# Tuning a Helical Minibinder Against an ArsR-Type Protein

The starting design is a 64-residue, three-helix minibinder that lies against helices of its target, a bacterial HTH arsR-type domain-containing protein.

Starting design: PSPEERARRAAELAGILETLNGIEFSDEELREALAILRRARGTGSPELAALERVVERVLERRRQ

Target: MTVDSAQLAALGDTTRRRIFELIAERPRSVAEITRQVAVSQSAVSQHLKVLKSSRLVRAEPKGASNVYHIDPHGLGQMRAWLDRFWSKTLAAYKQAVETPPEERP

Backbone model:
């Protein structure tokens, strides 16, 4: 399982990460998200477009607006990446104890 | 890459890790990871020290 590099890039923006965290707590509309962040509703909508295109959130139409949910597929890919990151980090810890680091560039 | 670009990339990665660890792991799991990272301080690894700070920040945010 390999996380999409576009998904990691989608989480590179501080505001976009906050929006993602808000949706992870519970589903939210654009208006609800906008009340929690320091950017305009149009900026929130653009951030949500990026998160949706990266499969990190999905839109549920509700009347004239959307309610945004975590996309379980994208979150699962991020969890797998996070688990591999921790595994590599712990392996690097073991190597730092056993192997000299001066061989790295 | 310039020192400024390396610092920017490191900050970006730290933020991504804060978000993902905050979403995916319980307080108990994060505290266990923190205990491991604190024991690893003797290695002098700057990567492990940065990760220790990430986990501390996640736990700090949850107290609010």

Every structure and every verdict on binding here comes from prediction, not measurement.

The binder's first helix sets Ile16, Leu17, Leu20 and Ile23 against a hydrophobic surface that includes target Leu11, Phe20, Met78, Trp81, Leu82 and Phe85. Its other two helices cover target Trp86 and Tyr93. Each round alters the parent sequence, meaning the best binder so far.

## Round 1: L13F

Problem: Is predicted binding better after L13F, or not?

Solution: Better, yes. Leu13, in the binder's first helix, only grazes target Trp81 and Phe85, whereas phenylalanine packs against both. The larger ring probably closes a gap beside these aromatic side chains. L13F joins the parent sequence.

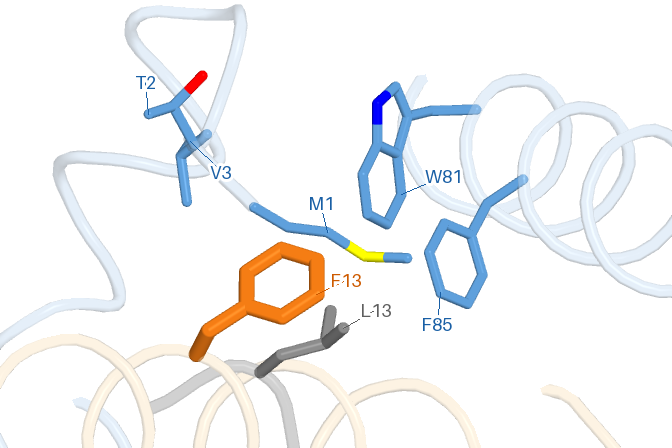
L13F beside target Trp81 and Phe85, with the old side chain gray, the new one orange and target residues blue. Here and below, any dashes link polar atoms that lie close in one sampled model; only those that persist from model to model count as bonds in the text.

## Round 2: I16W

Problem: Is the effect of I16W on predicted affinity positive, negative, or null?

Solution: Strongly negative. Ile16 in the binder's first helix rests on target Leu11, but the tryptophan variant has no reliably modelled binding position. The indole may be too bulky for this space.

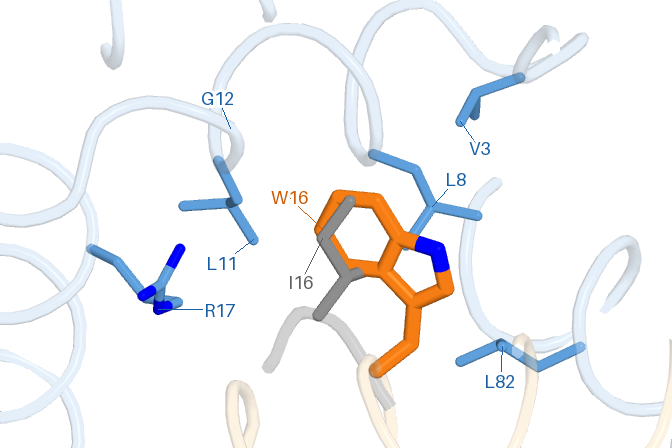
I16W with target Leu8, Leu11 and Gly12.

## Round 3: E24L

Problem: Would E24L be expected to make the binder better?

Solution: Probably, yes, and by a wide margin. Glu24, ending the binder's first helix, lies against target Leu75, Arg79 and Leu82. Leucine gives up a polar side-chain interaction with Arg79, keeps the packing and a backbone hydrogen bond, and adds target Met78. This largely greasy site seems to prefer a hydrocarbon to a carboxylate. E24L is carried forward.

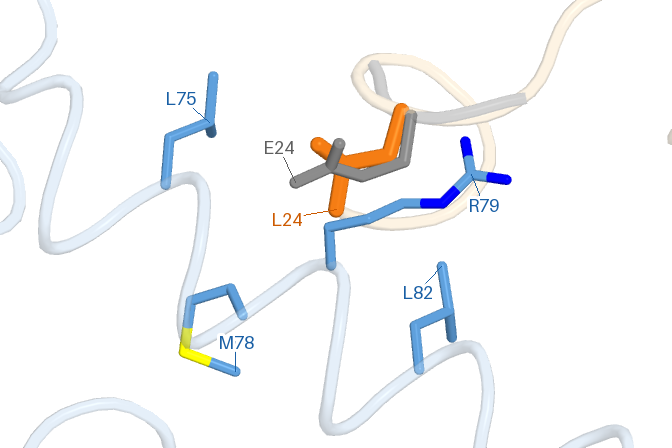
E24L among target Leu75, Met78, Arg79 and Leu82.

## Round 4: L20P

Problem: Does modelled binding improve after L20P, or not?

Solution: It does not; it is far worse. Binder Leu20 contacts target Leu11, Met78, Trp81 and Leu82, and with proline no convincing complex emerges. Proline lacks leucine's reach and a backbone NH, so it probably both empties the site and distorts the first helix.

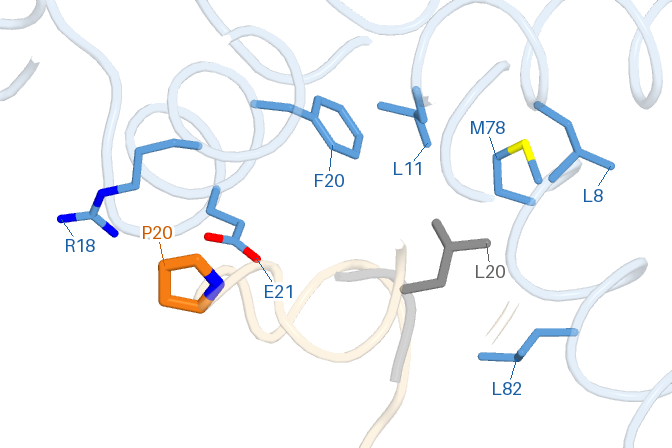
L20P, laid onto the earlier design's pose, near target Leu11, Met78 and Leu82.

## Round 5: L51W

Problem: Is the computed effect of L51W on affinity positive, negative, or null?

Solution: Sharply negative. Tryptophan in the binder's third helix meets target Phe85 and Trp86, as leucine does. However, binder Leu17 loses target Phe85, and binder Asn21 loses target Leu82, suggesting that the extra bulk displaces the first helix.

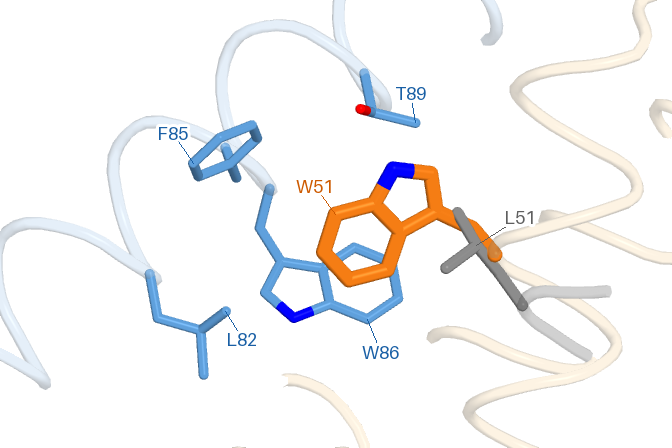
L51W beside target Leu82, Phe85 and Trp86.

## Round 6: R61E

Problem: Would R61E make the binder better?

Solution: Probably not; the prediction is worse. Arg61 in the binder's third helix forms a salt bridge with target Glu21, though it also lies near the like charge of target Arg18. Glutamate holds no lasting contact and may be repelled by target Glu21.

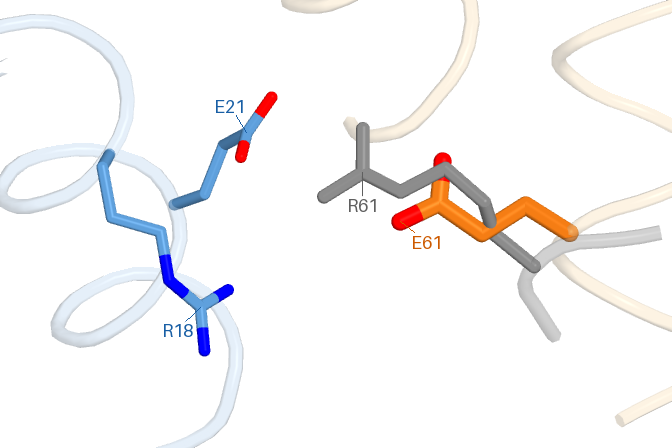
R61E with target Arg18 and Glu21.

## Round 7: E12I

Problem: Is predicted binding better after E12I, or not?

Solution: Not better; essentially unchanged. Both residues at this first-helix position rest on target Gly12. Glycine has no side chain, so a more hydrophobic partner presumably gains little. The parent sequence keeps Glu12.

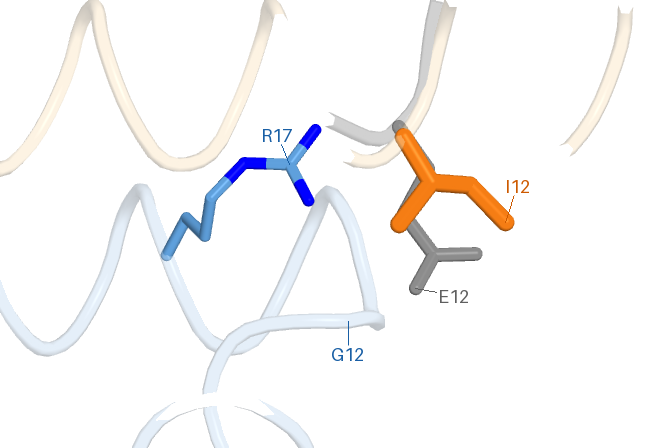
E12I near target Gly12 and Arg17.

## Round 8: L20W/V55K

Problem: Is the effect of L20W/V55K on predicted affinity positive, negative, or null?

Solution: Heavily negative. Binder Trp20 newly reaches target Phe20, Leu56 and Leu75 but loses Trp81. In the third helix, Lys55 touches target Trp86 as valine does, while binder Asn21 loses its hydrogen bond to that residue. Crowding or a partly buried charge could be responsible, and neither substitution can be blamed alone.

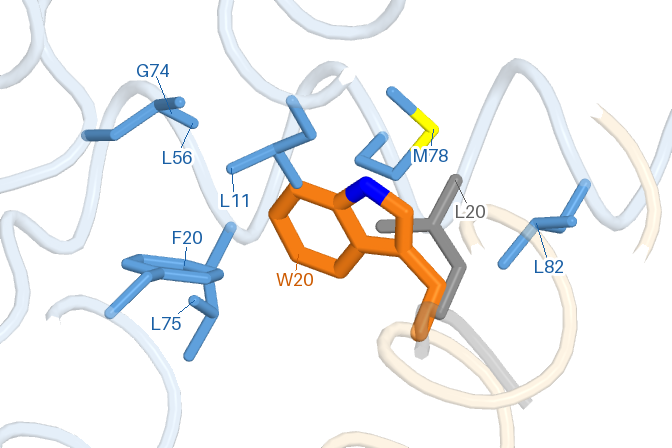
L20W among target Leu11, Phe20, Leu56, Leu75 and Met78.

## Round 9: I23F

Problem: Would I23F improve the binder?

Solution: Probably not; it looks far worse in the prediction. Ile23 in the binder's first helix contacts target Phe20, Glu21 and Ala24. Phenylalanine trades target Glu21 for Ile70 and Leu75. The contacts alone do not explain so large a drop.

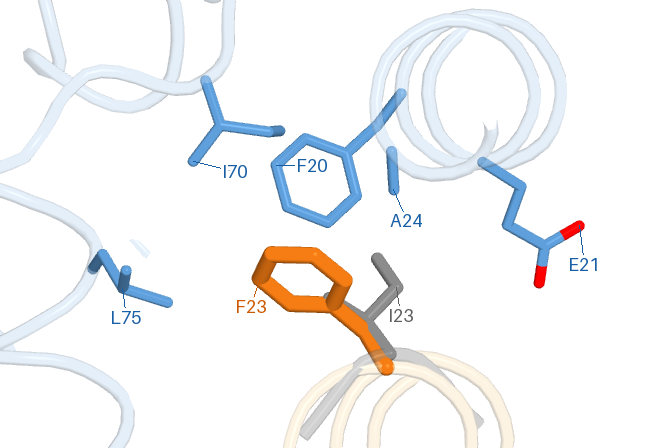
I23F with target Phe20, Ala24, Ile70 and Leu75.

## Round 10: T19E/F25L

Problem: Is computed binding better after T19E/F25L, or not?

Solution: No, it is much worse. Binder Thr19, in the first helix, hydrogen-bonds to target Glu21, and Phe25 in the following loop covers target Arg79, Leu82 and Trp86. The variant cannot be placed reliably. Repulsion between glutamates and loss of the ring are both plausible causes.

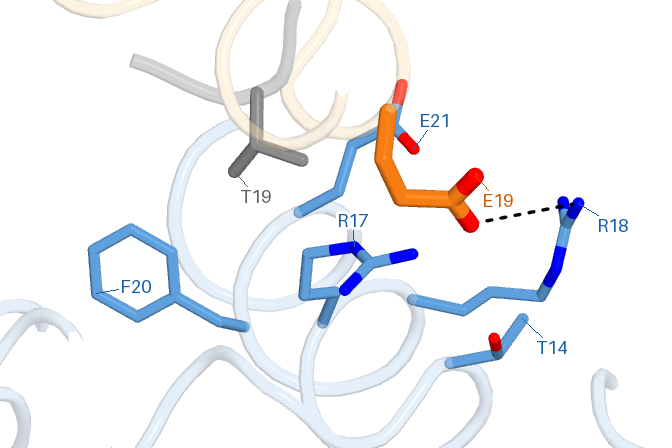
T19E near target Arg17 and Glu21.

## Round 11: R61K

Problem: Is the modelled effect of R61K on affinity positive, negative, or null?

Solution: About null. Binder Lys61 keeps the positive charge but loses the salt bridge to target Glu21. That bridge therefore seems dispensable, and the R61E penalty more likely reflects the negative charge. The parent sequence retains Arg61.

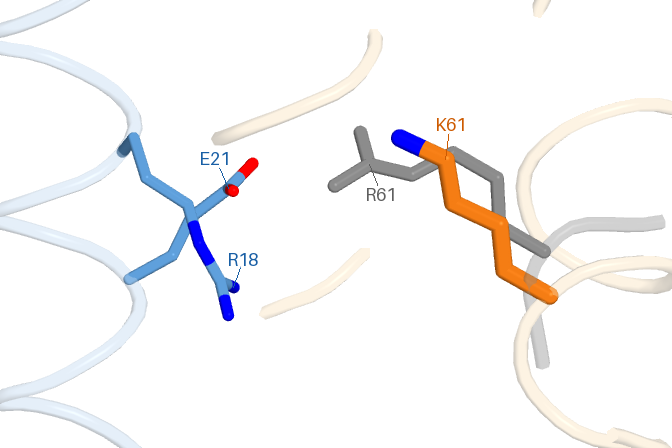
R61K with target Arg18 and Glu21.

## Round 12: G15A

Problem: Would G15A make the binder better?

Solution: Probably not; predicted binding looks unchanged. Glycine and alanine at this first-helix position both merely brush target Arg17. Alanine generally favors helices, but it brings no evident benefit here and is not kept.

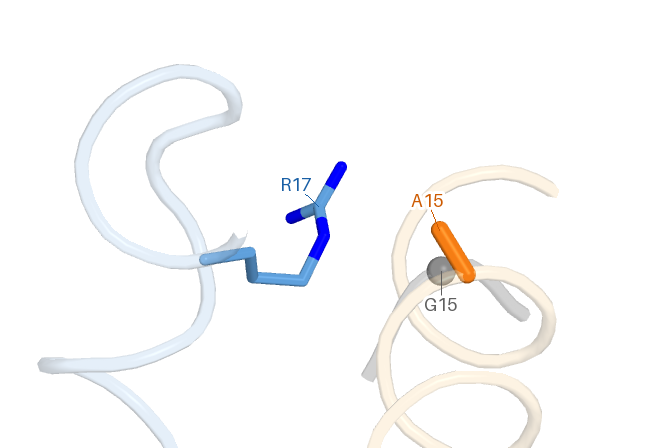
G15A beside target Arg17.

## Round 13: L24W/R61N

Problem: Is predicted binding better after L24W/R61N, or not?

Solution: No, it is far worse. Binder Leu24 fits among target Leu75, Met78, Arg79 and Leu82, and binder Arg61 pairs with target Glu21. The variant yields no trustworthy arrangement. Since R61K loses that pairing harmlessly, an oversized Trp24 is the likelier cause, although this round does not isolate it.

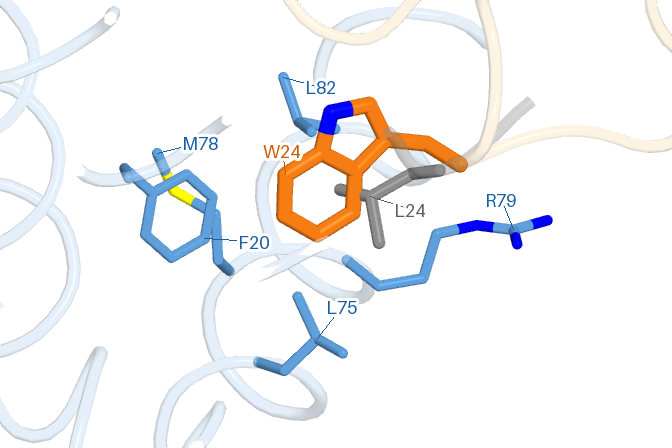
L24W among target Leu75, Met78, Arg79 and Leu82.

## Round 14: L17D

Problem: Is the effect of L17D on computed affinity positive, negative, or null?

Solution: Strongly negative. Leu17 in the binder's first helix lies against target Trp81 and Phe85, and with aspartate the binder's placement becomes uncertain. Burying a short, charged side chain against these rings is probably costly.

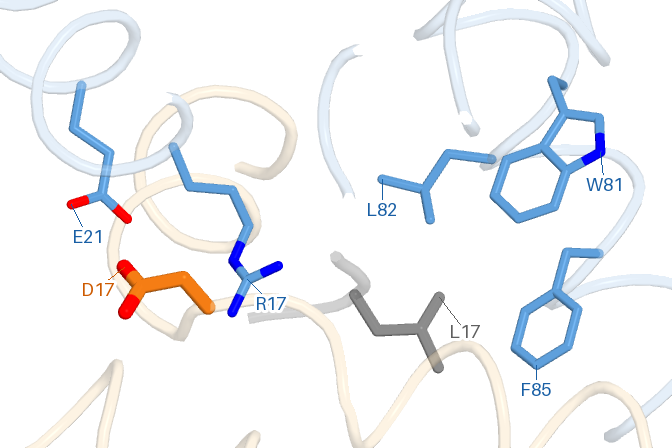
L17D, laid onto the earlier design's pose, near target Trp81 and Phe85.

## Round 15: E29H

Problem: Would E29H improve the binder?

Solution: Probably not; modelled binding looks worse. Glu29 in the binder's second helix forms a salt bridge with target Arg79, whereas histidine finds no stable partner. Binder Leu20 also loses target Leu82. Mostly neutral histidine apparently cannot replace the charge pair.

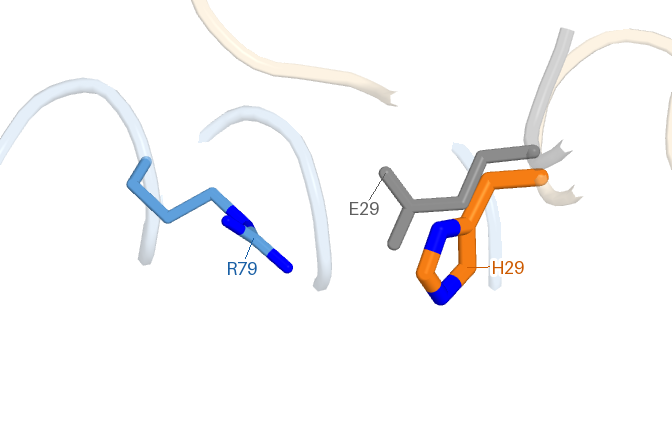
E29H beside target Arg79.

## Round 16: L17I/T43W

Problem: Is modelled binding better after L17I/T43W, or not?

Solution: No, it is much worse. Binder Ile17 still meets target Trp81 and Phe85, and Trp43 in the second helix keeps target Tyr93 while adding Ala96. Yet binder Leu20 loses target Leu11, and binder Asn21 loses target Leu82. Either substitution might shift how the first helix sits.

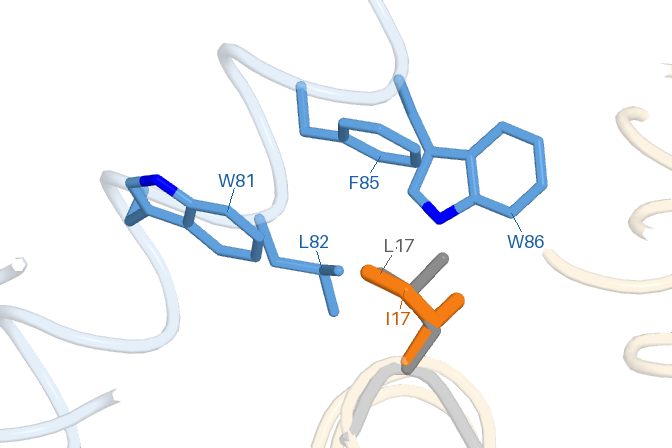
L17I with target Trp81, Leu82 and Phe85.

## Round 17: E12Y

Problem: Is the effect of E12Y on predicted affinity positive, negative, or null?

Solution: Very negative. Binder Glu12 rests on target Gly12, while tyrosine only skims target Ala9 and Gly12. Neighboring binder Phe13 also loses target Trp81 and Phe85. Because isoleucine is tolerated here, the ring's bulk is a likelier cause than the lost charge.

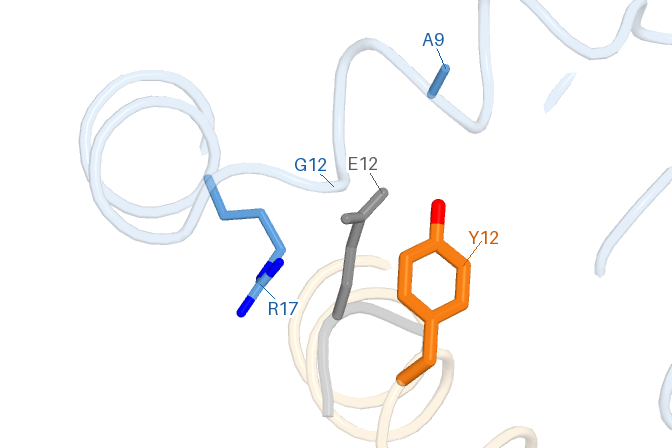
E12Y near target Ala9, Gly12 and Arg17.

## Round 18: A33K/R39A

Problem: Would A33K/R39A make the binder better?

Solution: Probably, yes; predicted binding improves. In the binder's second helix, Ala33 makes no consistent contact, whereas Lys33 lies against target Trp86 and Leu90, presumably through its hydrocarbon stem. Binder position 39 stays marginal, grazing target Val97 instead of Tyr93. Binder Leu20 and Asn21 both lose target Leu82. The new packing may outweigh this, but the substitutions are not tested separately. Both are kept.

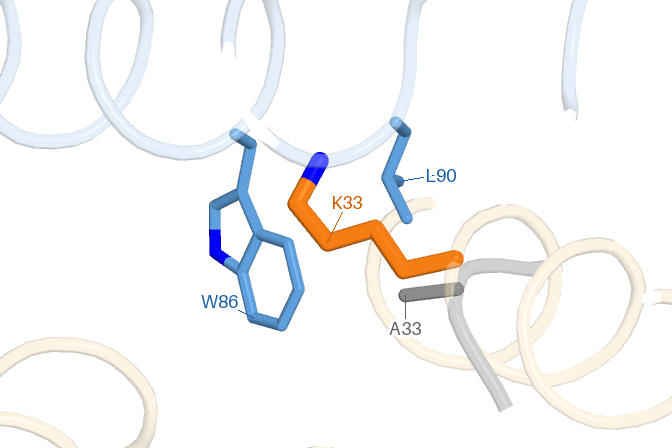
A33K beside target Trp86 and Leu90.

## The resulting design

The best design overall carries L13F/E24L/A33K/R39A and is predicted to bind far better than the start, with a confidently modelled interface.

Final sequence: PSPEERARRAAEFAGILETLNGILFSDEELREKLAILRAARGTGSPELAALERVVERVLERRRQ

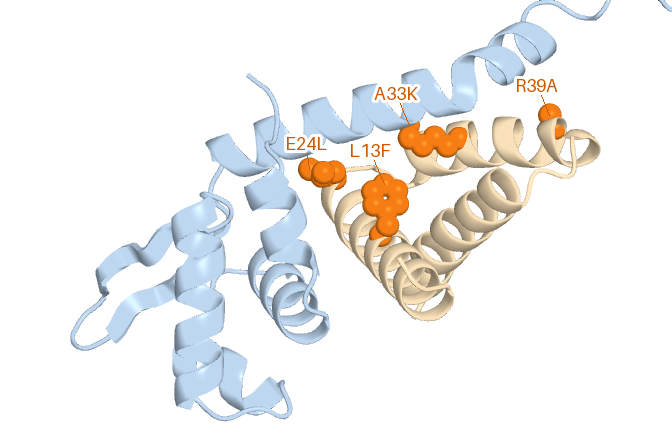
The final complex, with the target pale blue, the binder pale orange and side chains that differ from the start as orange spheres.

## What this target wants

The predictions favor closely fitted hydrophobic side chains along the binder's first helix. Phe13 and Leu17 meet target Trp81 and Phe85, while binder Ile16, Leu20, Ile23 and Leu24 supply medium-sized aliphatic groups. Binder Phe25, Leu37, Leu51 and Val55 surround target Trp86, joined by Lys33, which is favored in combination with Ala39.

The favored design also keeps hydrogen bonds from binder Thr19 to target Glu21 and from binder Asn21 to target Trp86, plus an acidic residue at position 29 facing target Arg79. Binder position 61 accepts arginine or lysine, 12 accepts glutamate or isoleucine, and 15 accepts glycine or alanine.

The predictions argue against large aromatic rings at binder positions 12, 16, 23 and 51, and possibly at 20 and 24, where they appear only in paired substitutions. They also disfavor proline at 20, histidine at 29 and negative charge at 17 or 61. Added bulk seems most useful where a side chain falls short of the target, and risky where one already fits.